Biochemist: How does the starting design, an 88-residue minibinder, sit on its target, the chemotaxis protein CheY from Sporomusaceae?

Target: MAAKILICDDSMLVRKKLRDILEQWDCEVFEAKNGLEGVDFYQVHKPETVLMDIVMPELDGLESLKRIKEYDPNARVIMLSSSGTSAKLIEALKCGAADFIQKPYTKEQIAKAIGR

Starting design: SLEMMIRAALAMYMKQGREAKAKLQKLIKRLKKEGNTKSIQQQIKDSKGIIERIDVLLKNAENDNKHDALHAQQLRFLVKLARKQLAQ

Predicted complex (target, then binder):
Amino acid sequence: MAAKILICDDSMLVRKKLRDILEQWDCEVFEAKNGLEGVDFYQVHKPETVLMDIVMPELDGLESLKRIKEYDPNARVIMLSSSGTSAKLIEALKCGAADFIQKPYTKEQIAKAIGR
Amino acid sequence: SLEMMIRAALAMYMKQGREAKAKLQKLIKRLKKEGNTKSIQQQIKDSKGIIERIDVLLKNAENDNKHDALHAQQLRFLVKLARKQLAQ
Repeated sequence: MAAKILICDDSMLVRKKLRDILEQWDCEVFEAKNGLEGVDFYQVHKPETVLMDIVMPELDGLESLKRIKEYDPNARVIMLSSSGTSAKLIEALKCGAADFIQKPYTKEQIAKAIGR
Repeated sequence: SLEMMIRAALAMYMKQGREAKAKLQKLIKRLKKEGNTKSIQQQIKDSKGIIERIDVLLKNAENDNKHDALHAQQLRFLVKLARKQLAQ
């Protein structure tokens, strides 16, 4: 059974790279380009893991995380982090994020994050 | 048993948390000697924030054994964050 993974990132290039990696492992991949879409698609597709960028337009990743966890307290959300975001990662932890991955990420880091 | 494995993981991450805190404290002392730029001040602030959160989680884990798995996950997250901060 294919694992359902939601990618929330405003960069089309990032989303394509992550999709290419994930599809090597028989994953069904959904993409959201902002935090609002991320919340919407979580509710529609009920993915088993969310890869969530912290900084996004419209609704940022922290607010998206909060709304997803309000909807589903068991949601497994992994933050995608760049340098200089320690305070935001502490807040993500407080909101229930399961893990984080620092950009630039490797195939091995993504595999570990999604249980591959 | 699963409970014993969770408690062992928690003990390990609590130890790693204390070690990371000590290293961050040393980093803060070194940064204070290097100057007072905005970049240095931000690194100090971030390091202090991580230390504060480690202290909170260590206290929670010591006072509440009903959530050992959650505490272990949270401490693992913070140890990883502390190591990222130290690698800068």

Structural biologist: Its third helix lies across the target's Leu89, Leu93 and Phe100, reaching Asp99 and Gln102, while its second helix meets the target's Ser86, Ile90 and Lys94. All structures and binding outcomes here are computed, not measured.

Biochemist: Binder Phe77 touches the target's Leu89, Leu93 and Ala97 through Phe100. Would F77H make the binder better?

Structural biologist: Probably not; it looks far worse, with no reliable pose predicted. Histidine is likely too small and polar for this mostly hydrophobic patch.

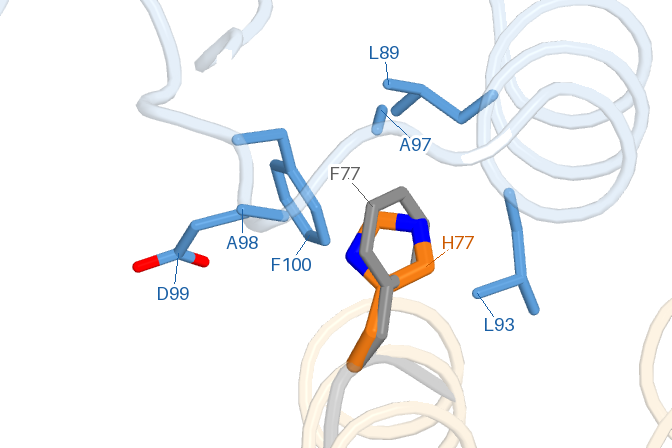
F77H on the earlier pose, with the old side chain gray, the new one orange, and target residues, including Leu93 and Phe100, blue. Each close-up shows one of several predicted models, with close polar atoms joined by dashes; only those that persist from model to model count as bonds in the text.

Biochemist: Binder Gly49 grazes target Ile90, and binder Leu57 grazes target Leu93. True or false: G49P+L57G strengthens binding.

Structural biologist: False; predicted binding gets far weaker, and the placement becomes uncertain. Proline and glycine could each destabilize the second helix.

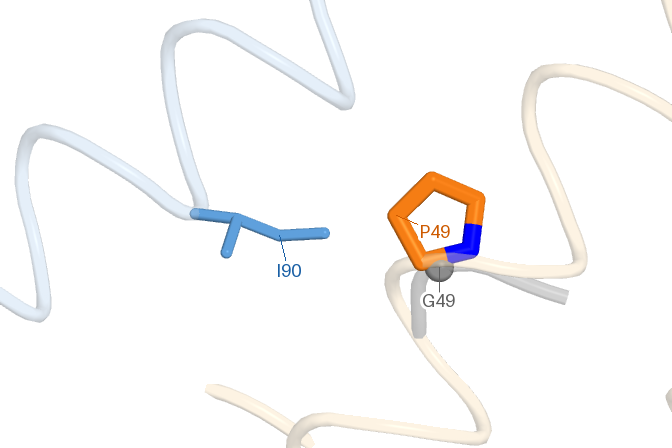
G49P on the earlier pose, beside target Ile90.

Biochemist: Is I50V+F77Y an improvement? Binder Ile50 brushes the target's Ser86 and Ile90, and Phe77 covers the patch around target Leu93.

Structural biologist: No, it's predicted to be a large step backward, without a dependable pose. Burying tyrosine's hydroxyl may be costly, though valine could also loosen the binder's packing.

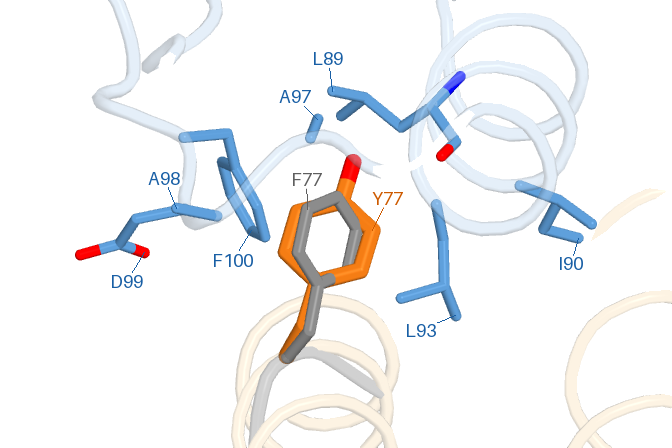
F77Y on the earlier pose, near target Leu89, Leu93 and Phe100.

Biochemist: Binder Asp46 and Leu81 both meet target Ser86, and Leu81 also touches the target's Leu89, Ile90 and Phe100. Does D46A+L81R reduce affinity?

Structural biologist: Yes, predicted affinity drops sharply, and no convincing complex emerges. Arginine probably puts a charge among hydrophobic groups, but losing the aspartate may matter too.

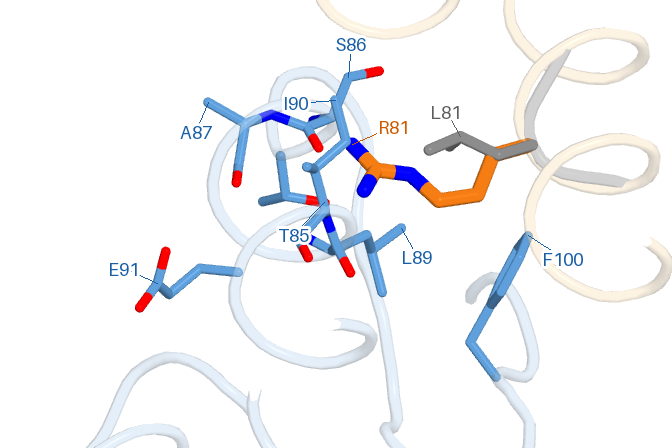
L81R on the earlier pose, near target Ser86, Leu89, Ile90 and Phe100.

Biochemist: What would you anticipate from L57V+L78I? Binder Leu78 rests against target Leu93, which Leu57 only skims.

Structural biologist: A predicted improvement, so this becomes the working design. Ile78 still meets Leu93, while Val57 makes no lasting target contact. The contacts don't explain the gain.

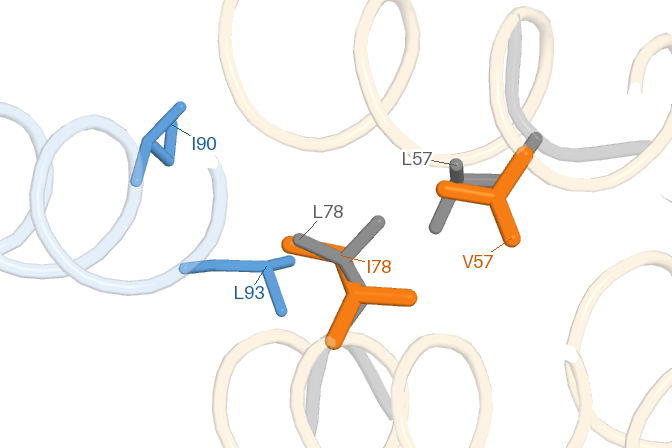
L57V+L78I beside target Ile90 and Leu93.

Biochemist: Binder Gln73 now touches target Ala98, and binder Arg76 forms a salt bridge with target Asp99. Following Q73M+R76H, how does the binder compare?

Structural biologist: It is predicted to bind far worse than the working design and cannot be placed reliably. Mostly neutral histidine would give up the salt bridge, though methionine may share the blame.

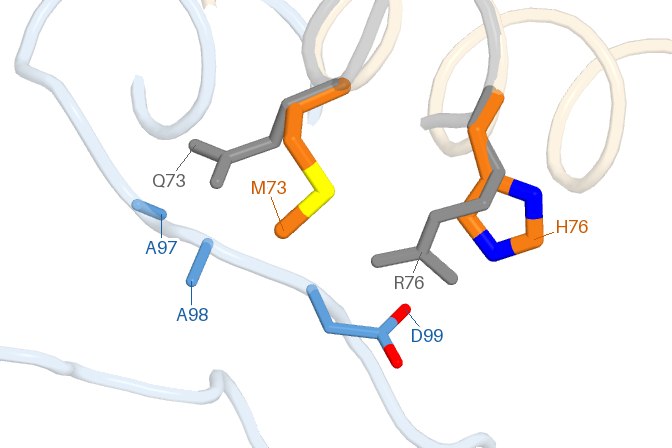
Q73M+R76H on the earlier pose, near target Ala97, Ala98 and Asp99.

Biochemist: Binder Ile78 contacts target Leu93. Binder Lys80 pairs with target Asp99 and lies against target Phe100, hydrogen-bonding to its backbone. Would I78S+K80R make the binder better?

Structural biologist: Probably not; the prediction is far worse. Arg80 keeps lysine's interactions, but Ser78 hardly reaches Leu93, and binder Phe77 loses target Leu89. Lost hydrophobic packing is the likelier cause.

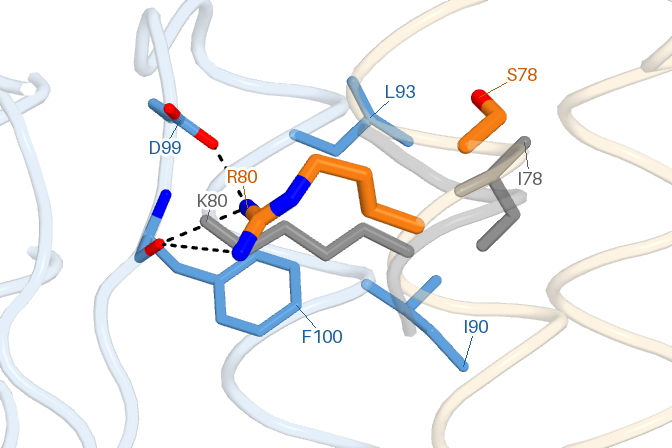
I78S+K80R with target Leu93, Asp99 and Phe100.

Biochemist: Binder Asp46 sits against target Ser86. True or false: D46N strengthens binding.

Structural biologist: False; computed binding gets much weaker, with no trustworthy pose. Asparagine is similar in size, which suggests that the negative charge matters.

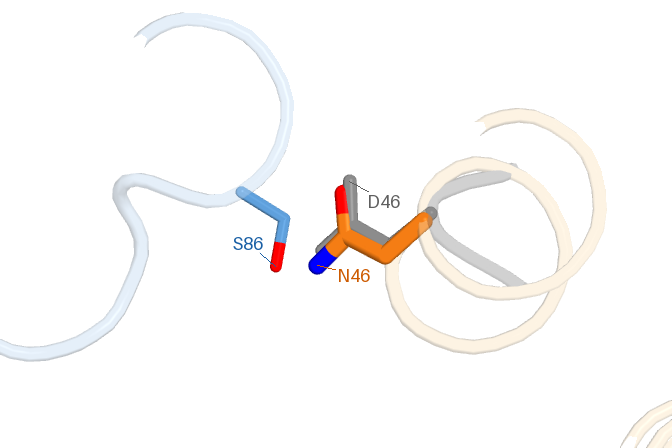
D46N on the earlier pose, beside target Ser86.

Biochemist: Is I78W, replacing the isoleucine against target Leu93, an improvement over the working design?

Structural biologist: No, it's a large predicted step backward, leaving the binding mode unclear. Tryptophan is probably too bulky for this space.

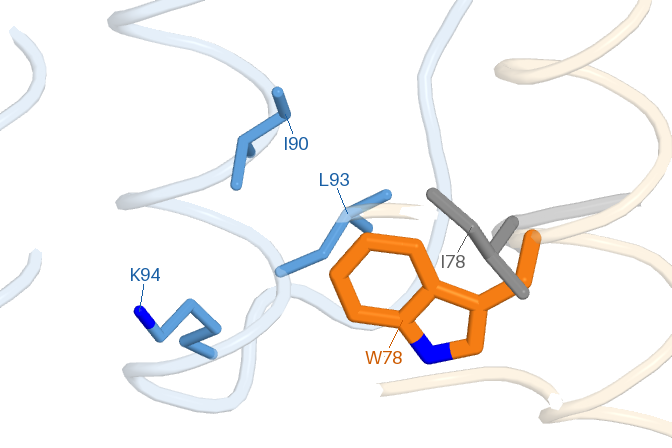
I78W near target Ile90, Leu93 and Lys94.

Biochemist: Binder Arg53 touches the target's Ile90, Leu93 and like-charged Lys94, while binder Leu81 meets the target's Ser86, Leu89 and Phe100. Does R53M+L81F reduce affinity?

Structural biologist: Yes, modelled affinity falls greatly. Met53 keeps Leu93 and Lys94, but Phe81 trades Phe100 for Ile90, the pose shifts, and binder Phe77 loses the target's Leu89 and Ala97. The larger ring may pry the third helix out of position.

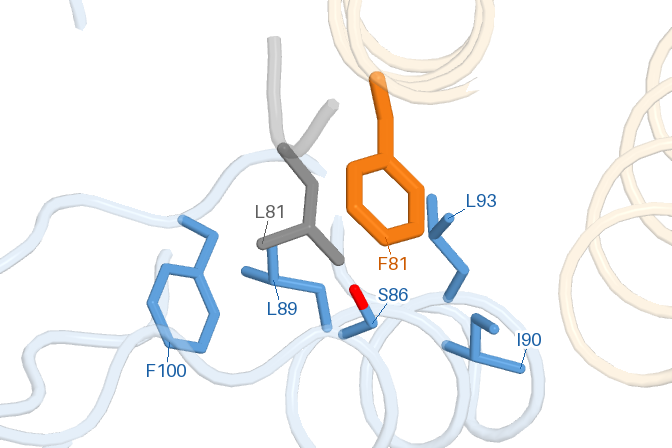
L81F among target Ser86, Leu89, Ile90 and Phe100.

Biochemist: Binder Gly49 skims target Ile90, and binder Lys84 touches target Gln102. What would you anticipate from G49A+K84V?

Structural biologist: An improvement in predicted binding, and both substitutions join the working design. Val84 keeps Gln102 and adds target Phe100, while Ala49 still only grazes Ile90. Extra hydrophobic contact could help, as could alanine's preference for helices.

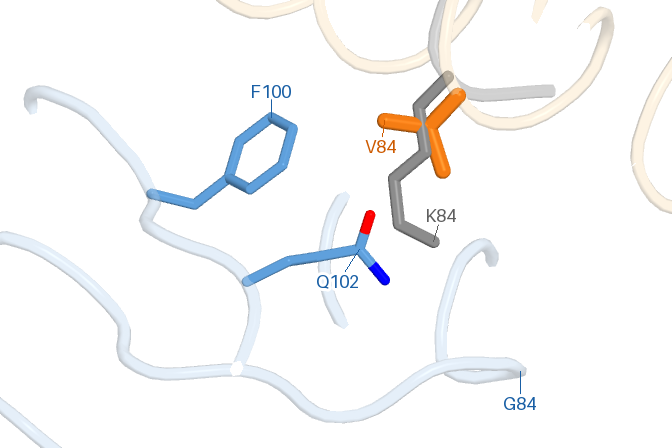
K84V beside target Gly84, Phe100 and Gln102.

Biochemist: Neither Val57 nor the binder's loop residue Asn65 consistently touches the target. Following V57L+N65D, how does the binder compare?

Structural biologist: It is expected to bind far worse, and no reliable pose appears. Contacts offer no explanation; a new charge might disturb the loop.

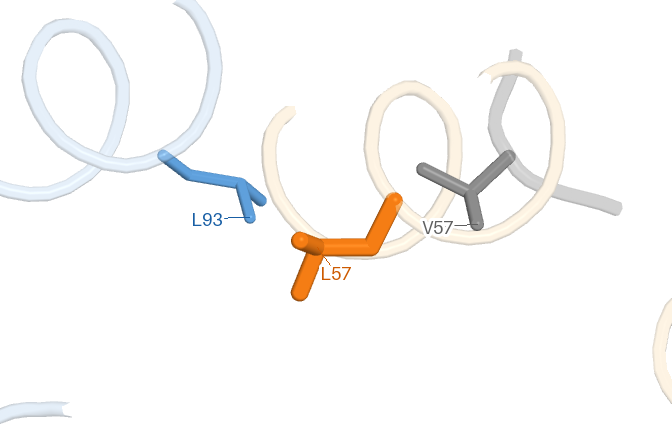
V57L on the earlier pose, near target Leu93.

Biochemist: Binder Ile50 brushes target Ile90, and binder Arg53 lies against the target's Leu93 and Lys94. Would I50M+R53D make the binder better?

Structural biologist: Probably not; it looks worse in the prediction. Met50 settles against Ile90, but Asp53 scarcely reaches the target, and binder Asp46 and Leu81 lose target Ser86. Reach at position 53 may matter more than a charge complementary to Lys94.

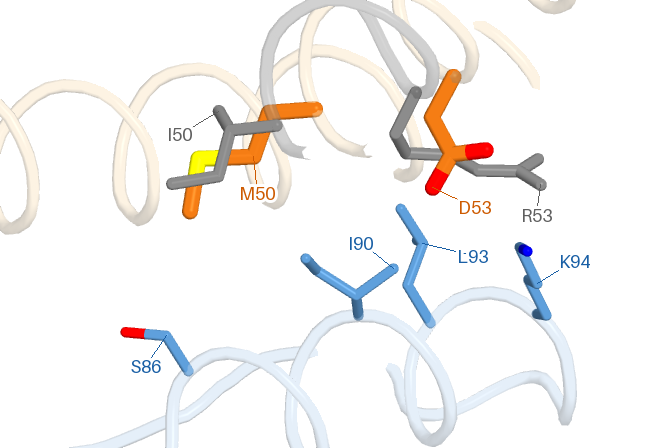
I50M+R53D with target Ser86, Ile90, Leu93 and Lys94.

Biochemist: Binder Val57 still lacks a lasting target contact. True or false: V57L alone strengthens binding.

Structural biologist: True, predicted binding improves, and Leu57 returns to the working design. It only grazes target Leu93, so leucine may mainly stabilize the helix. This implicates N65D in the earlier decline and suggests that L78I drove the gain from L57V+L78I.

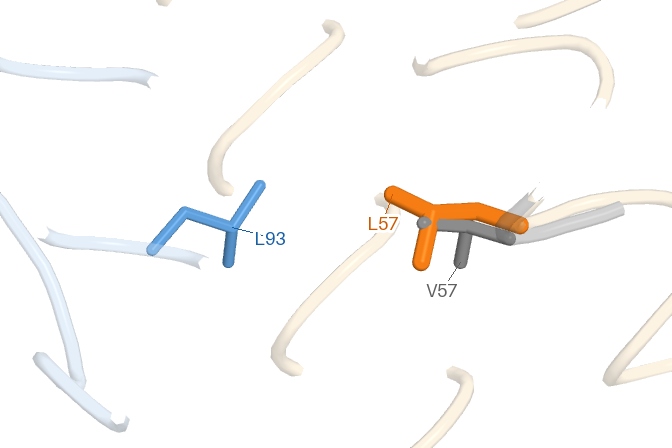
V57L beside target Leu93.

Biochemist: Binder Arg53 and Gln74 both touch target Leu93, and Arg53 also meets target Lys94. Is R53W+Q74Y an improvement?

Structural biologist: No, it's a predicted step backward. Tyr74 keeps Leu93, while Trp53 leaves it and contacts the target's Ile90 and Lys94. Rigid rings may fit here less well than flexible chains.

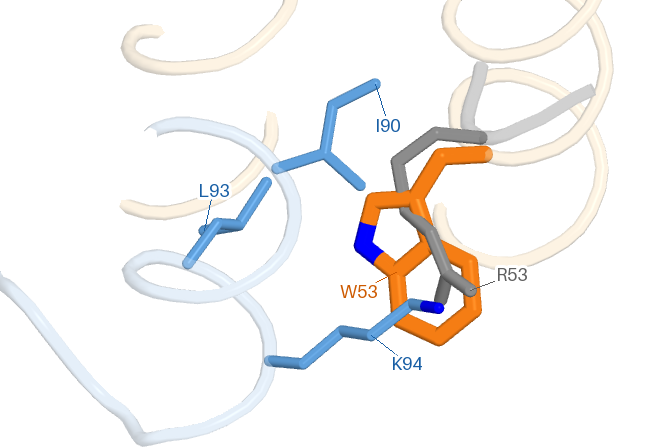
R53W with target Ile90, Leu93 and Lys94.

Biochemist: Binder Arg53 meets the target's Leu93 and Lys94, and Phe77 still covers its hydrophobic patch. Does R53G+F77Q reduce affinity?

Structural biologist: Yes, predicted affinity falls steeply. Gly53 merely brushes target Ile90. Gln77 touches only the target's Leu93 and Asp99, hydrogen-bonding to the latter, and binder Gln73, Gln74 and Ile78 lose their packing against the target. New polar contacts apparently cannot replace the lost hydrophobic coverage.

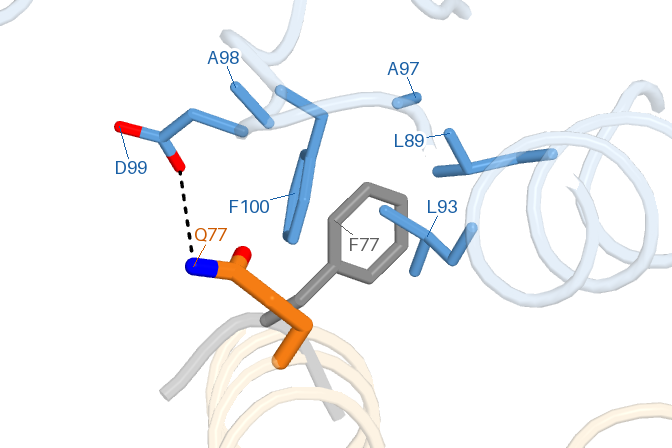
F77Q among target Leu89, Leu93, Asp99 and Phe100.

Biochemist: Which design ranks best overall?

Structural biologist: The one carrying G49A+L78I+K84V, which is predicted to bind far better than the start, with a confidently modelled interface.

Final design: SLEMMIRAALAMYMKQGREAKAKLQKLIKRLKKEGNTKSIQQQIKDSKAIIERIDVLLKNAENDNKHDALHAQQLRFIVKLARVQLAQ

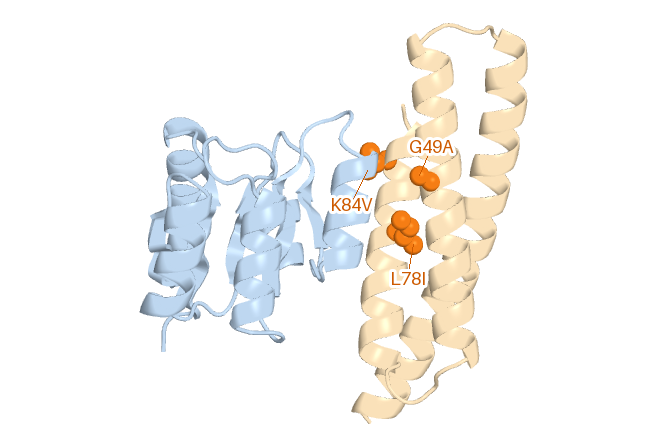
The final complex, with the target pale blue, the binder pale orange, and side chains that differ from the start as orange spheres.

Biochemist: What does this target want from a binder?

Structural biologist: The predictions favor a closely fitted hydrophobic face on the third helix: Phe77, Ile78 and Leu81 over the target's Leu89, Ile90, Leu93 and Phe100, with Val84 at the edge. Around it, the best design keeps Lys80 paired with target Asp99 and the Phe100 backbone, Asp46 and Gln85 at target Ser86, and the long Arg53 against the target's Leu93 and Lys94. Helix-friendly Ala49 and Leu57 appear to suit the second helix.

They disfavor histidine at binder position 77, tryptophan at 78 and neutral asparagine at 46. Less certainly, because those substitutions come in pairs, they also argue against polar groups at 77 or 78, charge or bulk at 81, replacing Arg53, aspartate at 65, and helix-breaking residues in the second helix.